Researcher: The target is reactive intermediate/imine deaminase, and the binder is a nanobody, numbered straight along its chain. Here are the two starting sequences.
Target: MSRQVIHTENAPAAIGTYSQAILVDNTLYLSGQIGLDPYSMELVEGIEAQIRRVFDNLKAVCEAAGGSLADIAKLNIFLTDLSNFQLVNQIMGEYFAQPYPARAALGVASLPKGALVEMDGIVIINQ
Starting nanobody: QVQLQESGGGLVQAGGSLRLSCAASGYSVSDLKHGWYRQAPGKEREFVAAIRRSGGTRYADSVKGRFTISRDNAKNTVYLQMNSLKPEDTAVYYCAAFDYRGGGGEYWGQGTQVTVSS

Predicted structure:
């Protein structure tokens, strides 16, 4: 069983006691991503921009592990306002094709840095 | 221990130039991403410029073409060359470093004042 830390400059730096992702054999465990710009390390403004930035950040981490968004098996979505879930569905259509990942969506009281959305997931590489 | 110290701020007339320095200690500047940020009175801190470990750079639209971020590995220093300065560039300028390797940190200097008079 191999265990590898995954990191890339194309996603926000992992500030704190975590890695951007951990790859164990062919299973990639993604840390949660919020809408931080990887260059500025600032949260982008607005829910639509944050959703897109989250998907771009997850994509970059998947690619650093040799995969893609299409390899995500499970996606967890955390929103401070669940009324935005339909916008997540709309934007997911731009980033994913069928078959879509398994998914959960939850409303939460707050997210780091005042983010409106966070997502994490599990990816199976080399499918 | 990672430390960052800005210098080179001051008063300058509009149209003038300044070079800010960010002296780093406790690490090599080639190992981390660096950025310059600024905060004007009564405003939120905003992004100015970044340089990646790989050397790639990015600039805020408001400074693009006028400001240049660079680093000198021998002096372990990151620079911000600011040309064609405008009164709206008046702010406290902060240097930051970000560790992209797992368990990484975020490090900030104390800031240096830049004042651009009309």
């Amino acid at each position: 069983m191999s265990r590898q830390v995954i990191h890339t400059e194309n996603a926000p730096a992992a500030i704190g006691t975590y890695s951007q992702a951990i790859l164990v054999d062919n299973t990639l465990y993604l840390s949660g991503q919020i809408g931080l710009d990887p260059y500025s390390m600032e949260l982008v403004e607005g829910i639509e921009a944050q959703i897109r930035r989250v998907f771009d950040n997850l994509k970059a981490v998947c690619e650093a592990a040799g995969g893609s968004l299409a390899d995500i098996a499970k996606l967890n979505i955390f929103l401070t306002d669940l009324s935005n879930f339909q916008l997540v569905n709309q934007i997911m259509g731009e980033y994913f094709a069928q078959p879509y990942p398994a998914r959960a969506a939850l409303g939460v009281a707050s997210l780091p840095k005042g983010a409106l959305v966070e997502m994490d997931g599990i990816v199976i590489i080399n499918q | 221990q990672v430390q960052l110290q800005e210098s080179g701020g001051g008063l300058v007339q509009a149209g003038g130039s300044l070079r800010l320095s960010c002296a780093a200690s406790g690490y090599s500047v080639s190992d981390l991403k660096h950025g310059w940020y600024r905060q004007a009175p009564g405003k939120e801190r905003e992004f100015v410029a970044a340089i990646r470990r790989s050397g790639g750079t990015r600039y805020a639209d408001s400074v693009k073409g006028r400001f240049t971020i660079s680093r000198d590995n021998a002096k372990n220093t990151v620079y911000l060359q600011m040309n064609s300065l405008k009164p709206e560039d008046t702010a406290v300028y902060y240097c930051a470093a970000f560790d992209y390797r797992g368990g990484g940190g975020e490090y900030w200097g104390q800031g240096t004042q830049v004042t651009v008079s009309s």
Which part of the target does the nanobody cover?

Modeller: Two neighbouring stretches of loop. One runs from H7 to T17 and offers acidic E9, polar N10 and greasy I15. The other runs from D37 to E42 and offers acidic D37, the broad ring of Y39, then S40 and M41. On the nanobody, R52, R53 and S54 gather around the target's E9, while R58 pairs with its D37. F98 packs against I15 and M41, and Y100 against E9 and A13. Framework residues Y37 and F47 meet S40. All of this, poses and rankings alike, is the expectation of a structure prediction model, and real binding may differ.

Researcher: Round one is R58H/G102S. What do the old residues do?

Modeller: R58 forms a salt bridge with the target's D37 and packs on its Y39; G102 only grazes Y18 and S19. The double mutant ranks level with the start, so the start remains the running best. H58 keeps Y39 but loses the salt bridge, while S102 gains a hydrogen bond to S19. S54 also loses its hydrogen bond to E9. Gains and losses may simply offset each other.

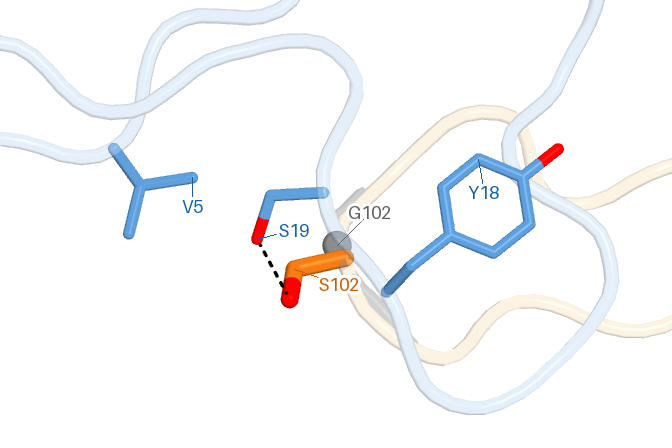
Close-up of G102S, with the old side chain gray, the new one orange and the target's V5, Y18 and S19 blue. Here and below, any dashes link polar atoms that lie close in one sampled model; a bond that most other predictions lack is treated as absent in the text.

Researcher: Next, D99W/E106V, still on the starting design.

Modeller: D99 lies lightly against the target's A13, A14 and I15, and E106 packs on I15. This pair is a far poorer predicted binder, and the start stays in place. The model finds no dependable pose, so there are no new contacts to read. Tryptophan's bulk may be hard to fit here, but the pair can't be separated.

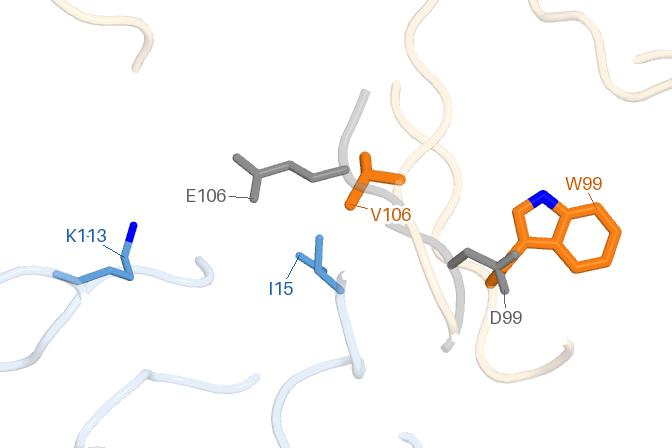
Close-up of E106V and D99W, with the target's I15 and K113.

Researcher: Round three is S28T/L32Y/F98Y. Does any of these sit at the interface?

Modeller: Only F98, packed on the target's I15 and M41; S28 and L32 have no lasting contact. The triple mutant ranks level, and nothing is carried forward. Y98 packs on the same two residues, and positions 28 and 32 still touch nothing. Tyrosine seems able to stand in for phenylalanine, as both are large and aromatic.

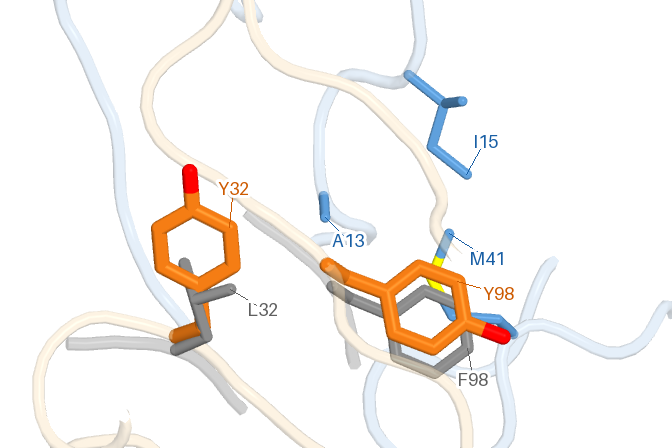
Close-up of F98Y and L32Y, with the target's A13, I15 and M41.

Researcher: Now D99F by itself.

Modeller: The aspartate being replaced has only that light contact with A13, A14 and I15 of the target. D99F ranks far worse, so the start holds. Again no reliable pose emerges. As a lone mutation, it does show that phenylalanine is a poor choice here, perhaps because a large, greasy ring replaces a small, charged side chain.

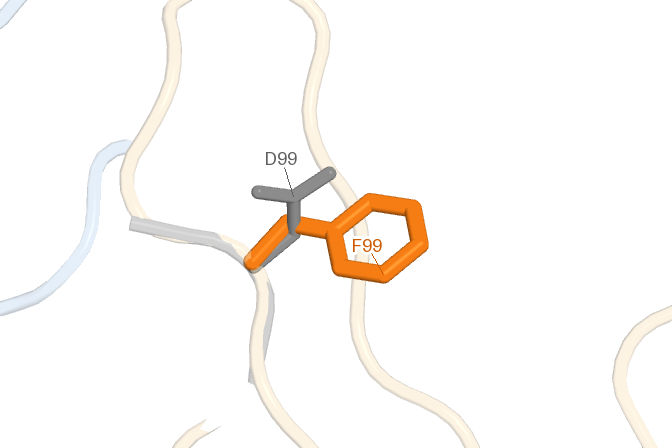
Close-up of D99F, with no target residue close enough to be drawn.

Researcher: Round five is R52K/F98V/G103F.

Modeller: R52 packs on the target's E9 and Y39 and hydrogen-bonds to N10 and Y39. F98 covers I15 and M41, and G103 skims A14, G16 and Y18. Together the three mutations make a far poorer predicted binder, and the start is kept. With no trustworthy pose, the blame can't be divided among them.

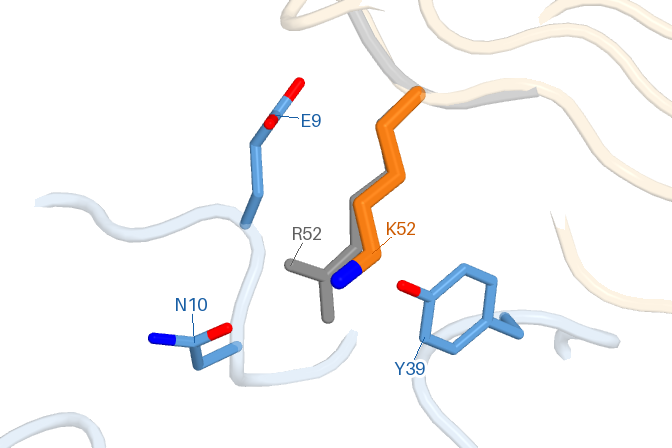
Close-up of R52K, the variant laid onto the earlier design's pose, with the target's E9, N10 and Y39.

Researcher: R53P is next. What would the arginine give up?

Modeller: A salt bridge to the target's E9, plus a hydrogen bond from its own backbone to the same residue. Even so, R53P is a better predicted binder and becomes the running best. P53 packs on E9, and the nanobody's K33 now packs there too, with hydrogen bonds to the backbones of E9 and A11. Proline's compact, rigid ring may suit this spot better than a long, flexible side chain.

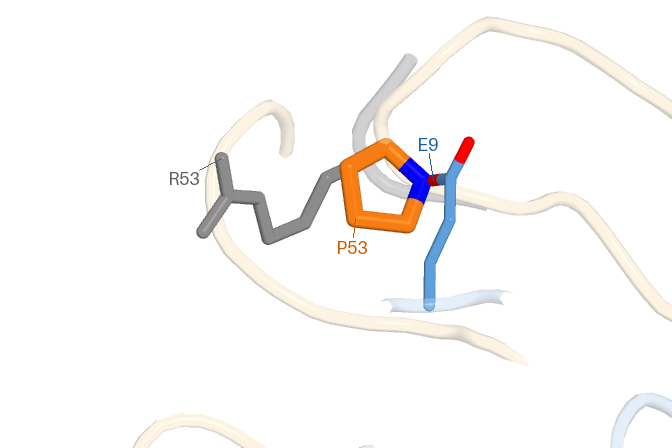
Close-up of R53P, with the target's E9.

Researcher: Then P53M, starting from that design.

Modeller: P53 has just its packing on the target's E9. The methionine version ranks worse, so P53 stays. M53 packs on E9 and adds a backbone hydrogen bond to it, but K33 drops its contacts with E9 and A11 and bonds to the backbone of Y39 instead. Flexibility may again be the drawback.

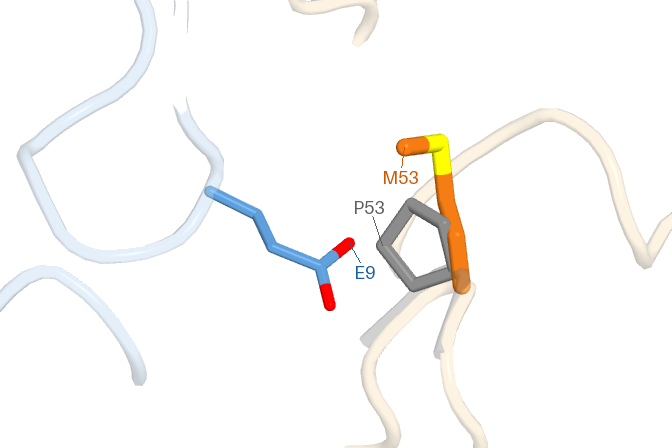
Close-up of P53M, with the target's E9.

Researcher: Round eight is S28T/P53R/F98Y.

Modeller: That restores the arginine at 53, where proline packs on the target's E9. S28 touches nothing, and F98 still covers I15 and M41. The combination is a poorer predicted binder, and the running best is unchanged. R53 recovers its salt bridge and backbone hydrogen bond to E9, K33 loses its contacts there, and Y98 packs as F98 did. So more contacts with E9 don't guarantee a better rank.

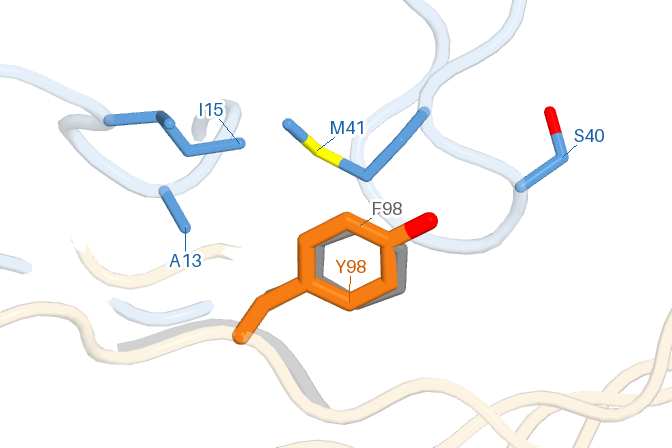
Close-up of F98Y, with the target's A13, I15, S40 and M41.

Researcher: Round nine swaps one basic residue for another, twice: R52K/R58K.

Modeller: R52 packs on the target's E9 and Y39 and hydrogen-bonds to N10 and Y39; R58 holds D37 and Y39. The double mutant ranks better and is the new running best. K52 gains a salt bridge with E9 and keeps its bond to N10, while K58 retains both of the old contacts. Lysine preserves the positive charge that these acidic partners favor, though the pair doesn't show which change helps.

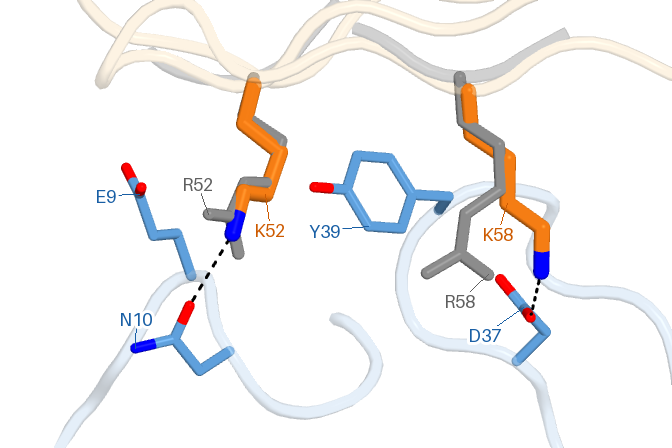
Close-up of R52K and R58K, with the target's E9, N10, D37 and Y39.

Researcher: Now two glycines: G56N/G105D.

Modeller: G56 brushes the target's Y39, and G105 brushes I15. With both replaced, the design ranks worse, and the lysine pair remains the running best. N56 does pack on Y39, while D105 has no more than the old glycine's light touch. One possibility is that a charged aspartate is unwelcome beside greasy I15.

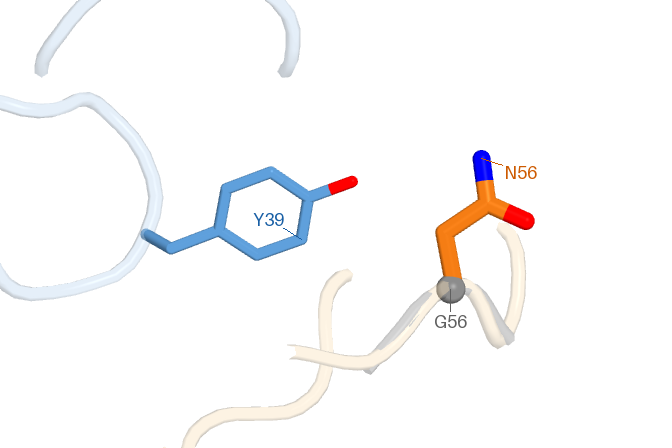
Close-up of G56N, with the target's Y39.

Researcher: T57E/K58M?

Modeller: T57 lies lightly on the target's Y39, and K58 has its salt bridge with D37 as well as packing on Y39. This is a poorer predicted binder, so both residues stay. M58 still packs on Y39, but an uncharged side chain can't pair with D37, which is a likely part of the cost. E57 touches Y39 as lightly as before.

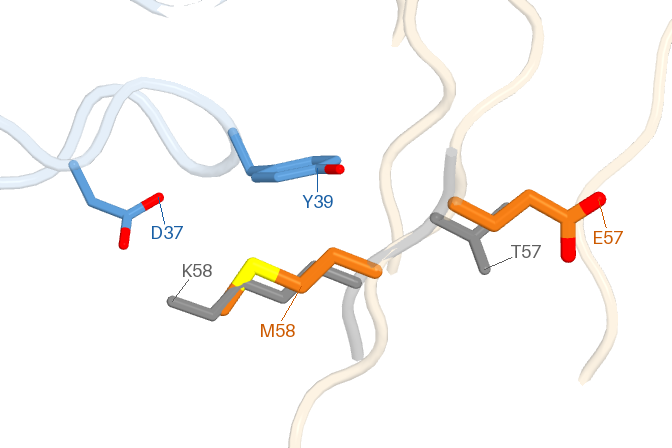
Close-up of K58M and T57E, with the target's D37 and Y39.

Researcher: K52M/G56F comes next.

Modeller: K52 packs on the target's E9 and Y39, with a salt bridge to E9 and a hydrogen bond to N10; G56 just reaches Y39. The result ranks far worse, and the running best stands. M52 keeps the packing but loses both polar links, and K33 loses its contacts with E9 and A11. F56 packs on Y39 without rescuing the design. Losing the charge opposite E9 probably hurts, though F56 may share the blame.

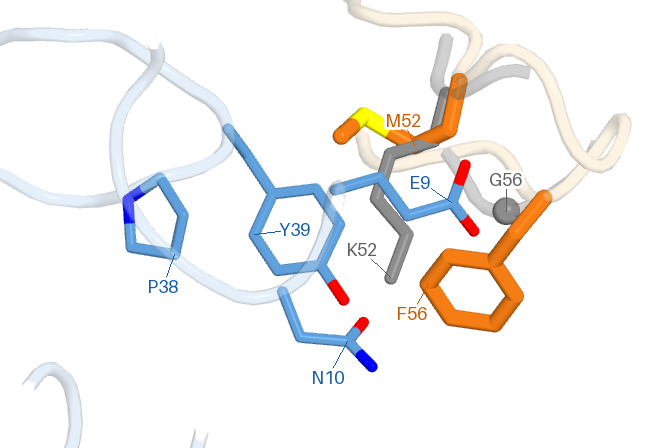
Close-up of K52M and G56F, with the target's E9, N10, P38 and Y39.

Researcher: And T57R/Y100F?

Modeller: T57 has its slight touch on Y39, and Y100 packs on the target's H7, T8, E9 and A13. The pair ranks level, so neither mutation is adopted. F100 packs on the same four residues, and R57 touches Y39 no more than threonine does. The aromatic ring seems to matter more at 100 than tyrosine's hydroxyl.

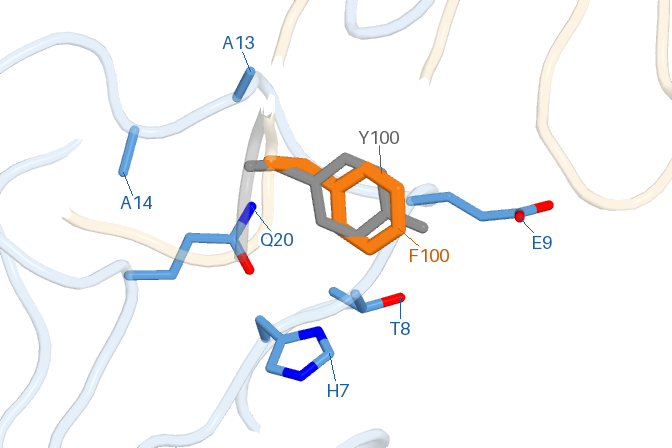
Close-up of Y100F, with the target's H7, T8, E9, A13, A14 and Q20.

Researcher: Round fourteen is S54D/G103R.

Modeller: S54 hydrogen-bonds to the target's E9 through both backbone and side chain, and G103 lies near G16 and Y18. The double mutant is a far poorer predicted binder and is set aside. D54 has no lasting contact, R103 grazes only G16, and K33 shifts from E9 and A11 to Y39. Two negative charges, D54 and E9, would be expected to repel, but R103 may contribute.

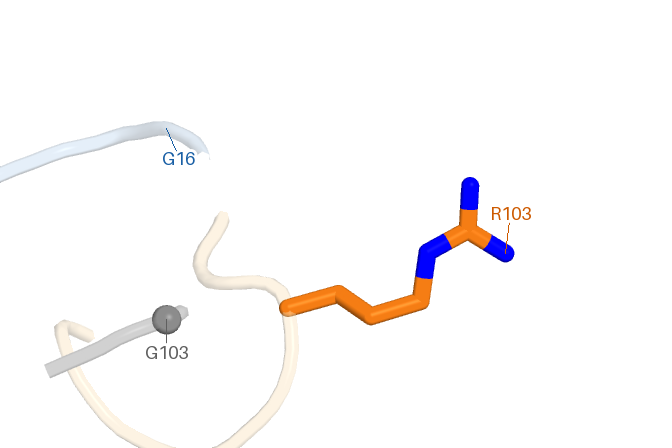
Close-up of G103R, with the target's G16.

Researcher: T57V, alone?

Modeller: The threonine's only contact is that light one with the target's Y39. T57V ranks about the same, and T57 is retained. V57 touches Y39 just as lightly, which suggests that this position has little influence.

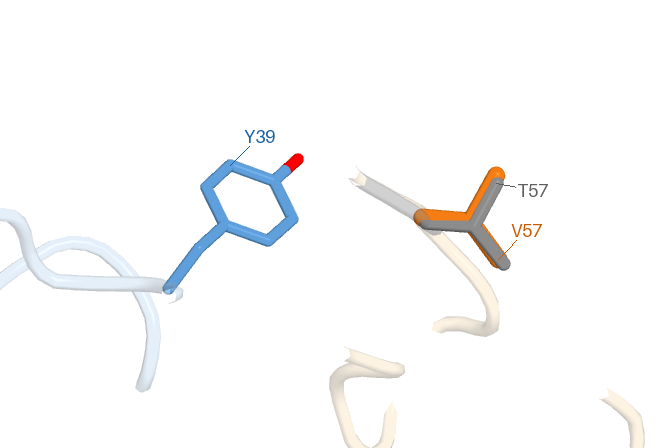
Close-up of T57V, with the target's Y39.

Researcher: Next, K33L/G56S/F98Y.

Modeller: K33 packs on the target's E9 and hydrogen-bonds to the backbones of E9, A11 and P38. G56 skims Y39, and F98 packs on I15 and M41. The triple mutant ranks better and becomes the running best. L33 and S56 both pack on Y39, Y98 keeps its old partners, and the nanobody's R101 leaves H7. Greasy leucine may suit the ring of Y39, but the three changes can't be ranked against each other.

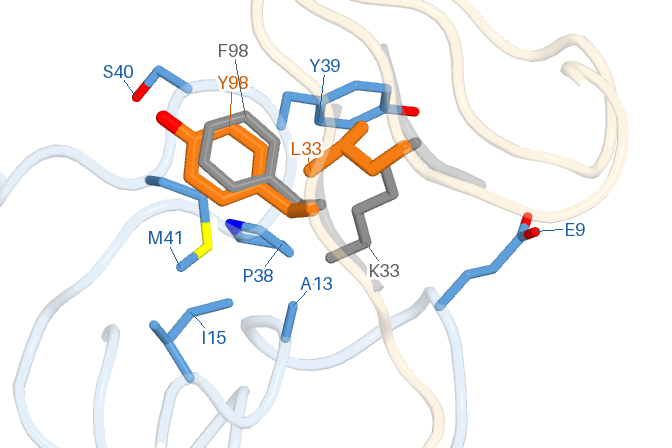
Close-up of K33L and F98Y, with the target's E9, A13, I15, P38, Y39, S40 and M41.

Researcher: On that design, D99E/G102N.

Modeller: D99 is lightly placed against the target's A14 and I15, and G102 has no lasting contact. This version is a better predicted binder and takes over as the running best. E99 and N102 touch no more than their predecessors, but G105 now forms a backbone-to-backbone hydrogen bond with I15. That bond may help; the contacts don't show which mutation brings it.

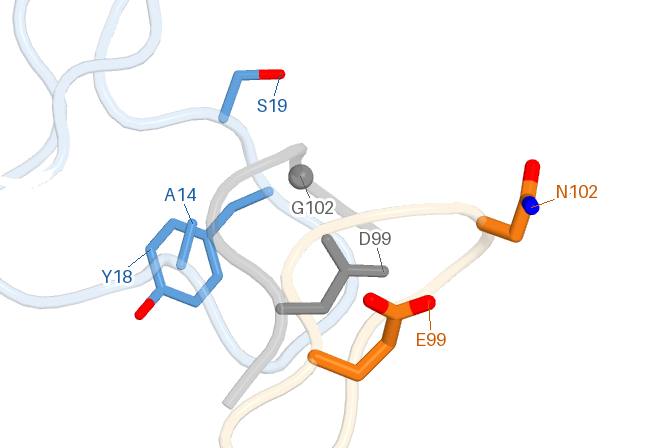
Close-up of D99E and G102N, with the target's A14, Y18 and S19.

Researcher: And E99Q/G104Q?

Modeller: E99 rests lightly by the target's A14 and I15, and G104 by A14, I15 and G16. The pair ranks worse, leaving the running best as it is. Y100 regains packing on T8, E9 and A13, yet G105 loses its bond to I15. That loss may outweigh the gain, but neither mutation can be singled out.

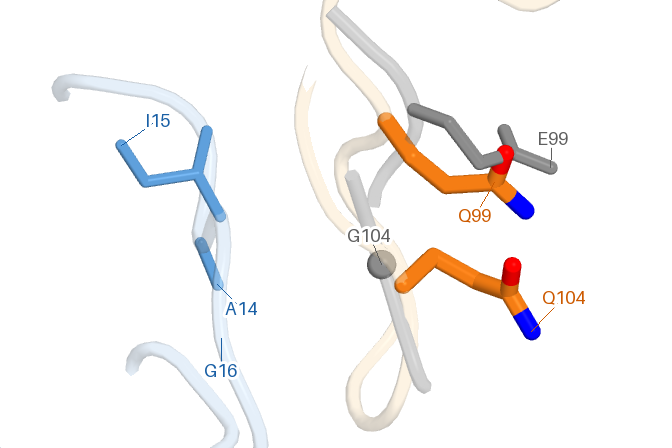
Close-up of G104Q and E99Q, with the target's A14, I15 and G16.

Researcher: So which design finishes on top?

Modeller: The one from D99E/G102N. It ranks far better than the start, with a confidently predicted interface, and differs from it by K33L, R52K, R53P, G56S, R58K, F98Y, D99E and G102N.
Final nanobody: QVQLQESGGGLVQAGGSLRLSCAASGYSVSDLLHGWYRQAPGKEREFVAAIKPSGSTKYADSVKGRFTISRDNAKNTVYLQMNSLKPEDTAVYYCAAYEYRNGGGEYWGQGTQVTVSS

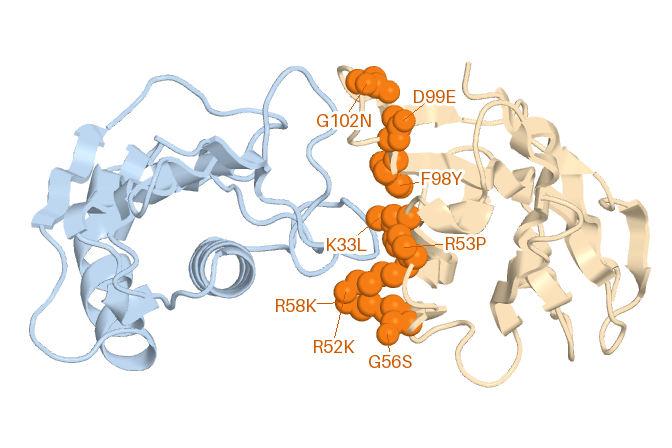
The whole final complex, target pale blue and nanobody pale orange, with the side chains that differ from the start as orange spheres.

Researcher: What does this target want from a binder?

Modeller: The predictions favor basic side chains at 52 and 58, facing the target's E9 and D37. Lysine does well at both, and methionine appears only in pairs that rank worse. Position 53 favors compact proline over arginine or methionine, even though both of those make more bonds to E9. S54 is best left alone, since its one replacement, aspartate, fails alongside G103R.

Around Y39, L33 and S56 look suitable, though they arrive together with Y98. Position 98 favors a large aromatic against I15 and M41, and 100 accepts tyrosine or phenylalanine. Position 57 tolerates valine and seems to matter little.

At 99, avoid large aromatics: phenylalanine fails there by itself. Glutamate belongs to a winning pair, glutamine to a losing one. Along 103 to 106, caution favors the original residues, because every replacement tried sits in a combination that ranks worse, though none is tested alone.